Mutating a nanobody against a Clostridiaceae hemerythrin

The target, hemerythrin from Clostridiaceae: MIKWDEKFSCGIEVFDKQHQKLFEMIQQLHEEILKHKDNLYDNYDTINSIIAELKGYTLEHFKEEEEKMRQYGYSELLHHRVEHKKFIDKVQQLTKKDIDVDQIGITIEIVDFIASWIGNHILKTDMKYSEFLRQQGVQ

The starting nanobody (VHH): QVQLVESGGGLVQAGDSLRLSCAASGRTDDIYKMGWFRQAPGKERERVASIYRVLESTDYADSVKGRFTISRDNAKRTLYLQMNTLKPEDTAVYYCAAADLDLVTYWGQGTQVTVSS

Folding the sequences together gives this model.
Amino acid sequence: MIKWDEKFSCGIEVFDKQHQKLFEMIQQLHEEILKHKDNLYDNYDTINSIIAELKGYTLEHFKEEEEKMRQYGYSELLHHRVEHKKFIDKVQQLTKKDIDVDQIGITIEIVDFIASWIGNHILKTDMKYSEFLRQQGVQ
Amino acid sequence: QVQLVESGGGLVQAGDSLRLSCAASGRTDDIYKMGWFRQAPGKERERVASIYRVLESTDYADSVKGRFTISRDNAKRTLYLQMNTLKPEDTAVYYCAAADLDLVTYWGQGTQVTVSS
Repeated sequence: MIKWDEKFSCGIEVFDKQHQKLFEMIQQLHEEILKHKDNLYDNYDTINSIIAELKGYTLEHFKEEEEKMRQYGYSELLHHRVEHKKFIDKVQQLTKKDIDVDQIGITIEIVDFIASWIGNHILKTDMKYSEFLRQQGVQ
Repeated sequence: QVQLVESGGGLVQAGDSLRLSCAASGRTDDIYKMGWFRQAPGKERERVASIYRVLESTDYADSVKGRFTISRDNAKRTLYLQMNTLKPEDTAVYYCAAADLDLVTYWGQGTQVTVSS
């Protein structure tokens, strides 16, 4: 399970807090799925509410990153926006699957995709732009 | 790119066990889901089992629940399928599959499993 670790710290306080919150939301969702795995259908509204909250928080996080990149003229801003948009589109693709036929499998896949993508994005992409922002004096 | 290579198939008798392996190589750090599929002659390919990278949750087709176990060795980058209490209906070519974060699916070459009555 993905958990916050110092290797994910980018050195920008607001983004580190947001990344920590994302990991907490993913862990909460995973725990809810495990808690109800034998009767996930009966708890579907609760699980979907947490998924919707995670999606919303992720989108606001992306907006804040892109605004900071624009404010300081980060050269790879457009690349980051494309990656963020691709992620959103892929999550939407996954949610179009027939949930009524395989609710457990689709729910697990969506959560695992989000967790995997966020972890890779932080370690590979966010570290690079955060280094640039730190060099500009952003805390 | 990701390469997947299956091994461990063969001819066995009903009631026997068999363990399939799938070695993954290449750019595997973007893989979020792996699984096993099978295709019997004249039938469509069907999902047998799936395993997820972060959640480590597993999912099985109803026809194999309780008999098959999917597992993964992260250090060896190898996916396994333990098949117990094999039936003639399990006769098929078994394929390893992986999906990446661009939603591209990679397939192995397949390994034949034949269960004689």

The site is a mostly helical surface of the target. The nanobody's CDR1 lies along the target's Glu109, Phe113, Asn120 and Lys124. CDR2 sits by the target's N terminus, His30 and the stretch from Ile108 to Ser116, while CDR3 covers Phe113 and Trp117 and reaches the neighboring helix at Lys90 to Leu94. Numbering is sequential along each chain rather than by an antibody scheme. All structures and binding effects described here are computed, and none has been measured. Each variant is made from the running best, initially the starting nanobody, and compared with it.

The first variant is Y32W. The binder's Tyr32, in CDR1, hydrogen bonds to the target's Glu109 and lies against both that residue and Phe113. Predicted binding is reduced, and the mutation is dropped. The model cannot place this variant with confidence, so its contacts are unknown. Tryptophan is still aromatic, but it is bulkier and has its hydrogen bond donor in a different place, which may suit Glu109 less well.

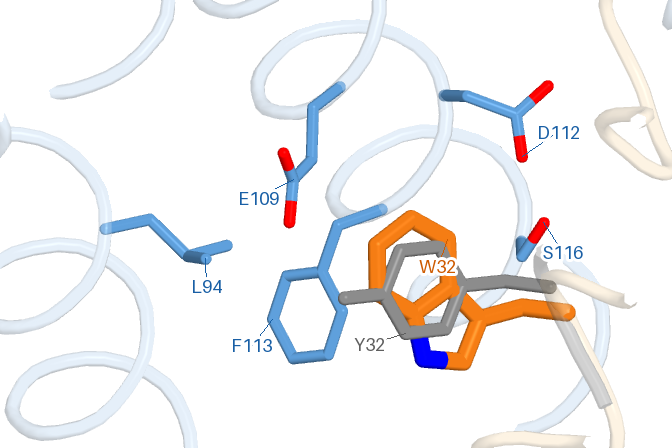
Y32W near the target's Glu109 and Phe113, with the old side chain gray, the new one orange and target residues blue. In every panel, a dashed line is a polar contact in that particular model; the discussion ignores those that don't recur across predictions.

Y52S changes a CDR2 tyrosine whose ring rests on the target's Ile108, Glu109 and Asp112. The mutation is predicted to be deleterious and is not kept. No reliable binding mode emerges. Serine offers a hydroxyl but none of the ring's surface, so it probably leaves this stretch of helix uncovered.

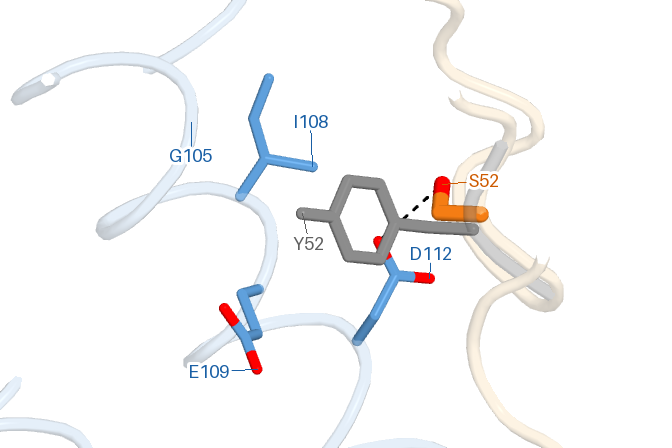
Y52S beside the target's Ile108, Glu109 and Asp112.

In CDR3, L103T replaces a leucine that nestles among the target's Lys90, Gln93, Leu94 and Phe113. The result is a predicted loss, and leucine stays. The variant's position on the target is uncertain, but a shorter, more polar threonine would plausibly make poorer contact with Leu94 and Phe113.

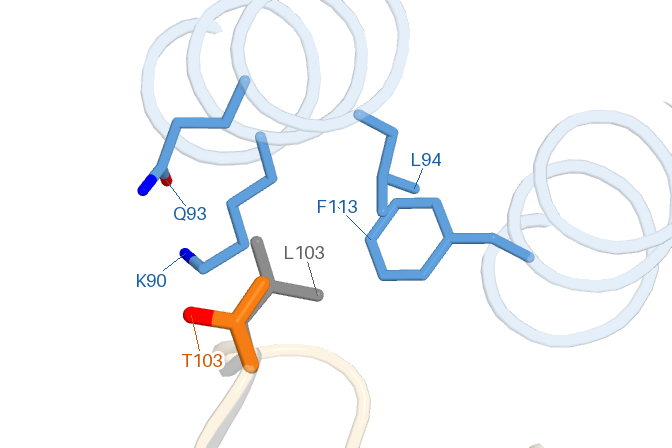
L103T laid onto the earlier design's pose, with the target's Lys90, Gln93, Leu94 and Phe113.

Y52K returns to the binder tyrosine that covers the target's Ile108, Glu109 and Asp112. It is expected to reduce affinity, so the starting nanobody remains the running best. Again there is no trustworthy model of the complex. A positive charge beside two carboxylates looks attractive on paper, but a flexible lysine apparently cannot stand in for the shape of tyrosine.

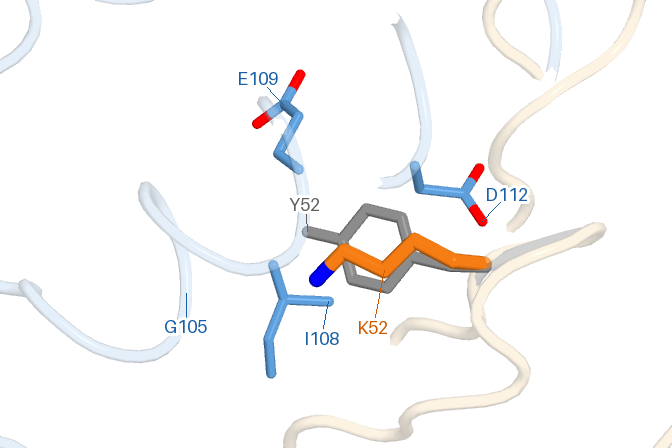
Y52K laid onto the earlier design's pose, beside the target's Ile108, Glu109 and Asp112.

A99K alters a CDR3 alanine that has no consistent contact with the target. Predicted binding is improved, and this variant becomes the running best. The new Lys99 forms a salt bridge with the target's Glu109, which already pairs with the binder's Lys33. It also comes near the target's Lys97, a like charge, but the attraction seems to outweigh that repulsion. Here the lysine adds an interaction without displacing a side chain that was making one.

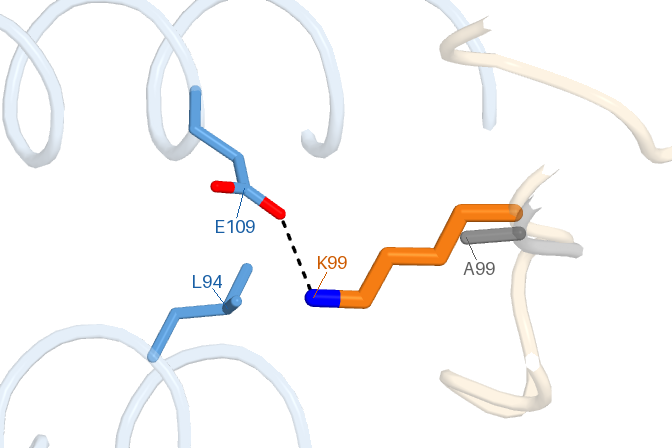
A99K with the target's Leu94 and Glu109.

Y32W is now tested with Lys99 present. The binder's Tyr32 still hydrogen bonds to the target's Glu109 and lies against it and Phe113. This time the predicted loss is large, and tyrosine is retained. The variant again lacks a dependable pose. That both backgrounds respond in the same direction suggests a local preference for the size and hydroxyl of tyrosine.

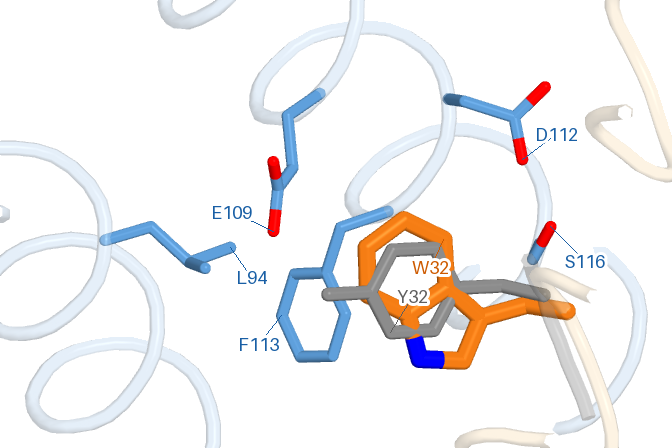
Y32W in the Lys99 background, near the target's Glu109 and Phe113.

L103A shortens the CDR3 leucine lying among the target's Lys90, Gln93, Leu94 and Phe113. Predicted binding is sharply reduced, and the variant is set aside. It cannot be placed reliably. Since alanine is nonpolar, polarity alone is unlikely to explain the earlier threonine result; the simpler reading is that neither residue fills the space leucine does.

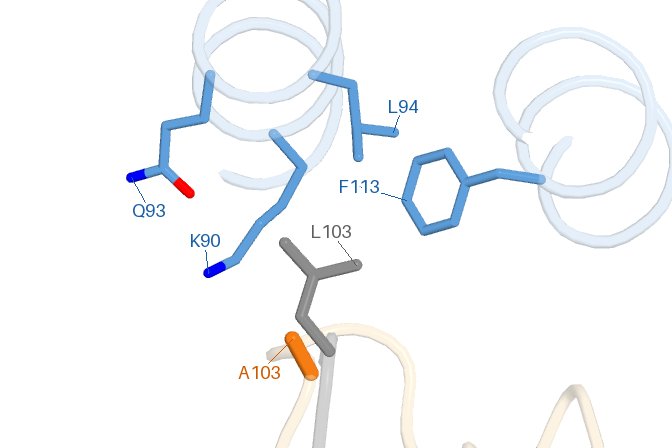
L103A among the target's Lys90, Gln93, Leu94 and Phe113.

R53D reverses a charge in CDR2. In the running best, the binder's Arg53 hydrogen bonds to the target's Asn120 and, through its own backbone, to Asp112. The mutation is expected to reduce affinity and is not carried forward. No convincing complex is obtained. Aspartate probably cannot reach Asn120 as arginine does, and it would bring negative charge close to Asp112.

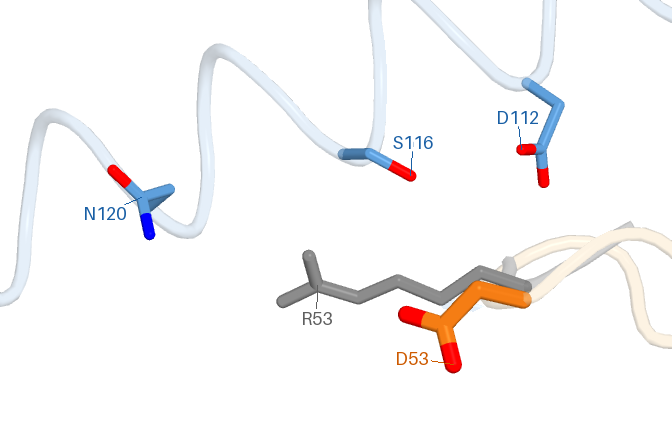
R53D with the target's Asp112, Ser116 and Asn120.

Farther along CDR2, S57I replaces a serine that only grazes the target's Ile108. This is predicted to be beneficial, and it joins A99K in the running best. The isoleucine settles against the target's Ile33, Leu34 and Ile108, and burying this hydrophobic patch is the likely source of the gain. The loop also adjusts: the binder's Glu56 gains a hydrogen bond to the backbone of the target's Met1, while the binder's Val54 stops packing against that methionine.

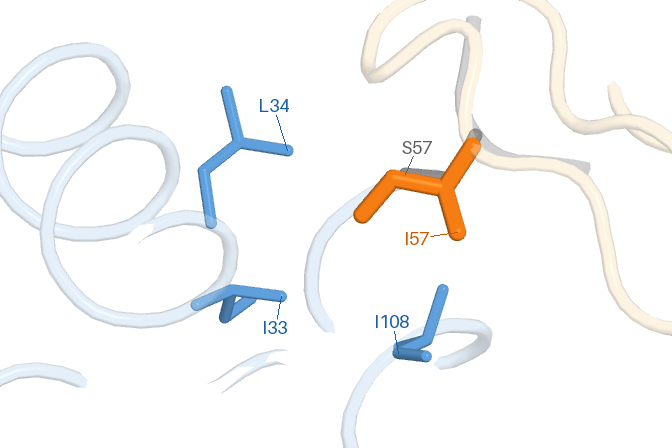
S57I with the target's Ile33, Leu34 and Ile108.

D30A removes a CDR1 carboxylate that hydrogen bonds to the target's Asn120 and forms a salt bridge with Lys124. A large predicted loss follows, so aspartate stays. The alanine makes no lasting contact, and the binder's Asp29 and Arg53 also lose their hydrogen bonds to Asn120. A salt bridge gained between the binder's Asp102 and the target's Lys90 does not make up the difference. Asp30 appears to hold a small polar network together, which would make it worth more than its own contacts.

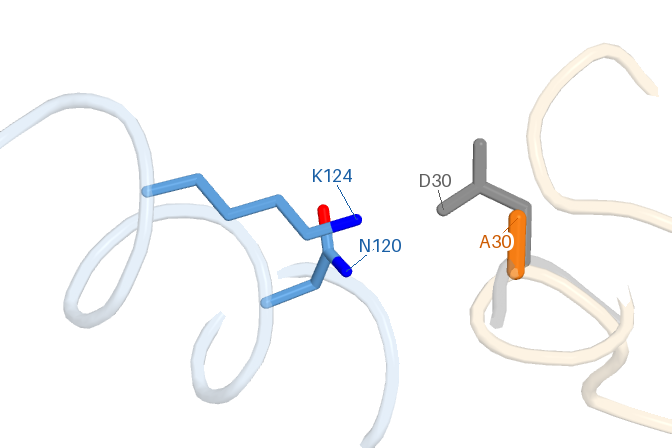
D30A with the target's Asn120 and Lys124.

L101P changes the CDR3 leucine that sits on the target's Phe113, Ser116, Trp117 and Asn120. The mutation is predicted to be strongly deleterious and is discarded. The model gives no dependable placement. Proline would cover less of the aromatic rings and also restrict the loop's backbone, and this variant cannot separate those two possible costs.

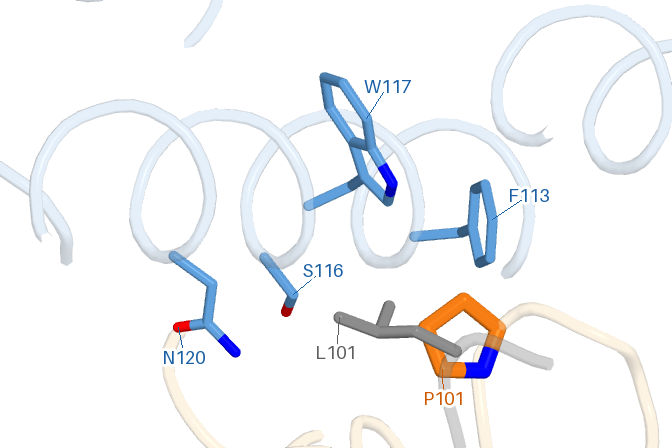
L101P laid onto the earlier design's pose, with the target's Phe113, Ser116, Trp117 and Asn120.

Y52F takes only the hydroxyl from the binder's Tyr52, which still rests on the target's Ile108, Glu109 and Asp112. Predicted binding is greatly reduced, and the running best stands. The pose is uncertain, and the contacts do not explain the result, since the tyrosine shows packing but no hydrogen bond to the target. Its hydroxyl may suit the polar surroundings or support the loop. Taken with serine and lysine, this suggests that the position needs both the ring and its hydroxyl.

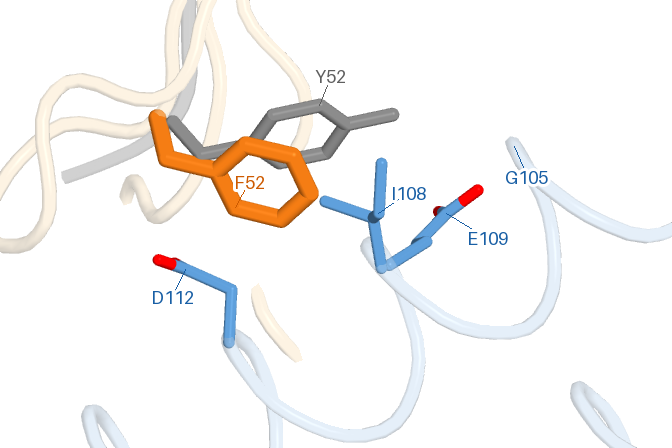
Y52F laid onto the earlier design's pose, beside the target's Ile108, Glu109 and Asp112.

L55P alters a CDR2 leucine that contacts the target's His30, Ile108, Val111 and Asp112, with its backbone hydrogen bonded to His30 and Asp112. The mutation is expected to reduce affinity severely and is not kept. No credible binding mode is found. Proline has no amide hydrogen to donate and constrains the chain, so it likely disturbs the backbone hydrogen bonding as well as the packing.

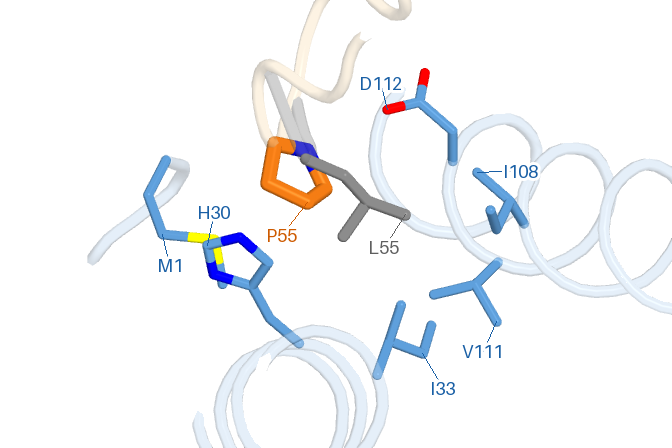
L55P laid onto the earlier design's pose, near the target's His30, Ile108, Val111 and Asp112.

Next door, V54A trims a valine that touches the target's Ile2, Ala115 and Ser116, and whose backbone hydrogen bonds to Asp112 and to the backbone of Met1. The outcome is a predicted gain, and the mutation joins A99K/S57I in the running best. Alanine keeps the same packing partners and the bond to Asp112, while its backbone now pairs with that of Ile2. The binder's Glu56 comes to rest on the target's Met1, Ile57 reaches the target's His30, and the backbone of Thr58 hydrogen bonds to the target's Lys37. In exchange, the binder loses a salt bridge from Asp29 to Lys124, the Arg53 backbone bond to Asp112 and the packing of Leu55 on Ile108. The smaller side chain probably lets CDR2 seat more comfortably as a whole.

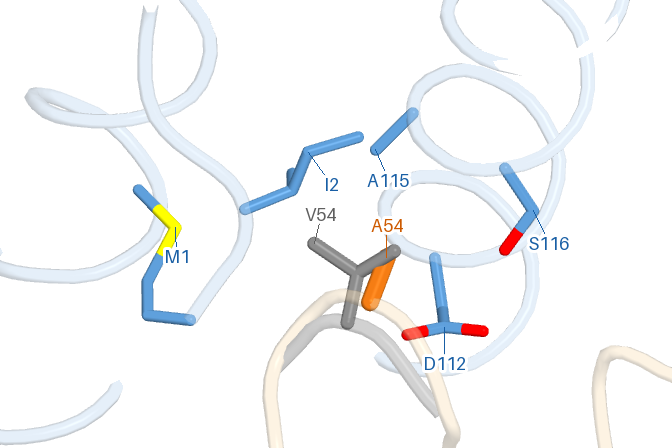
V54A with the target's Met1, Ile2, Asp112, Ala115 and Ser116.

R53W replaces the binder arginine that now hydrogen bonds to the target's Asn120 and the backbone of Ser116. Predicted binding is much reduced, so arginine is retained. The tryptophan finds no stable contact with the target. The binder's Thr58 also loses its bond to the target's Lys37, and Lys99 is no longer near the target's Lys97. As with aspartate, the likely problem is the absence of a long, flexible hydrogen bond donor, which bulk does not replace.

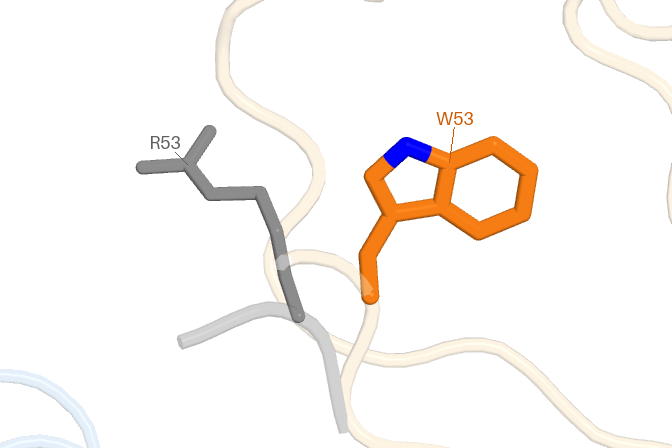
R53W with the old binder laid onto the new pose, and no target residue close enough to be drawn.

L55F enlarges the binder leucine that now contacts the target's His30, Val111 and Asp112 and makes backbone hydrogen bonds to His30 and Asp112. It is predicted to be deleterious, and leucine stays. The ring keeps those packing partners and adds the target's Met1, Ile26 and Ala115, but the hydrogen bond to His30 is gone. The binder's Arg53 and Ala54 gain contacts with Asp112, whereas Ala54 loses the target's Ser116, Glu56 its packing on Met1, and Ile57 its contact with Leu34. The larger residue seems to win its own contacts at the expense of the loop's overall fit.

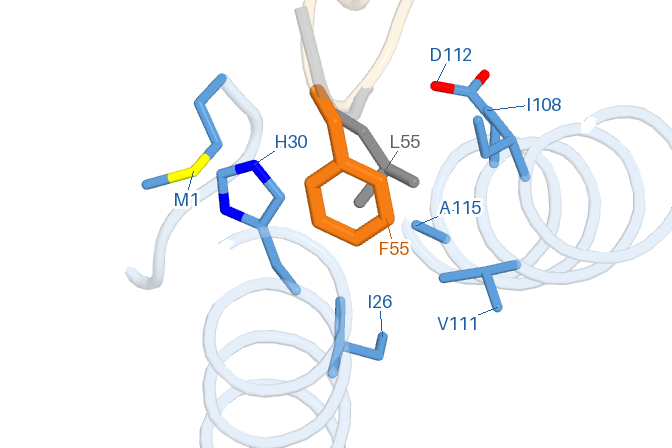
L55F with the target's Met1, Ile26, His30, Val111, Asp112 and Ala115.

A54H puts an imidazole where the binder's Ala54 touches the target's Ile2, Ala115 and Ser116 and makes backbone hydrogen bonds to Ile2 and Asp112. The predicted loss is large, and alanine is kept. The nanobody is modelled in a different pose, with His54 against the target's Thr46, Ser49 and Ile50 and hydrogen bonded to Ser49 and Glu53. Those contacts say little about the original site. With alanine favored over both valine and histidine, the likely explanation is that there is little room there.

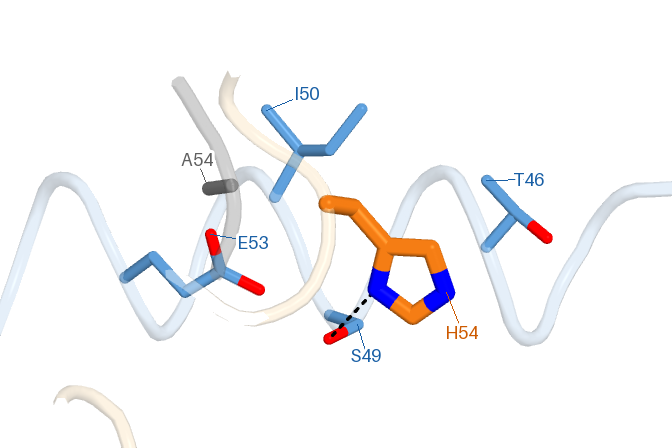
A54H with the old binder laid onto the new pose, beside the target's Thr46, Ser49, Ile50 and Glu53.

The best design overall is V54A/S57I/A99K. Its predicted binding is greatly improved over the start, although the modelled interface is only moderately confident.

Its sequence is: QVQLVESGGGLVQAGDSLRLSCAASGRTDDIYKMGWFRQAPGKERERVASIYRALEITDYADSVKGRFTISRDNAKRTLYLQMNTLKPEDTAVYYCAAKDLDLVTYWGQGTQVTVSS

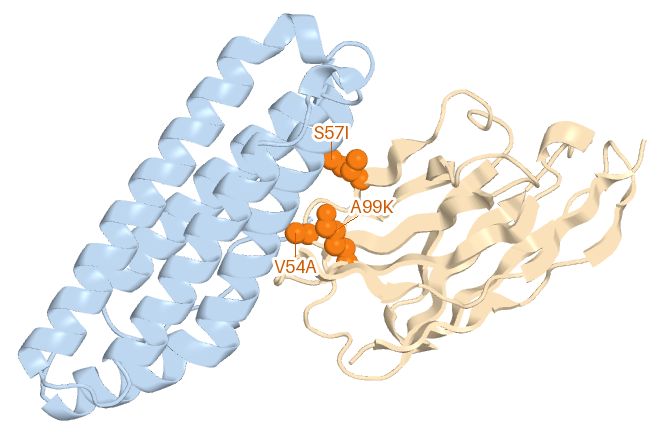
The final complex, with the target pale blue, the binder pale orange and the side chains that differ from the start as orange spheres.

For this target, the predictions favor hydrophobic side chains of the right size, flanked by specific polar contacts. In the binder's CDR3, Leu101 and Leu103 cover the target's Phe113, Trp117 and Leu94. CDR2 does best with tyrosine at 52, a small alanine at 54, leucine at 55 with its backbone free to hydrogen bond, and isoleucine at 57 on the target's Leu34 and Ile108. The target's Glu109 is served by the binder's Tyr32, Lys33 and Lys99, though position 33 is untested. At the other end of that helix, the binder's Asp30 supplies a carboxylate for Asn120 and Lys124, and Arg53 a long donor for Asn120 and the Ser116 backbone.

The predictions disfavor proline at binder positions 55 and 101, shorter residues at 103, extra bulk at 32, 54 and 55, and loss of Asp30, Tyr52 or Arg53, even when the replacement is as similar as phenylalanine is to tyrosine. The predicted gains come from giving barely used positions a matching partner and from trimming a side chain while keeping its packing partners.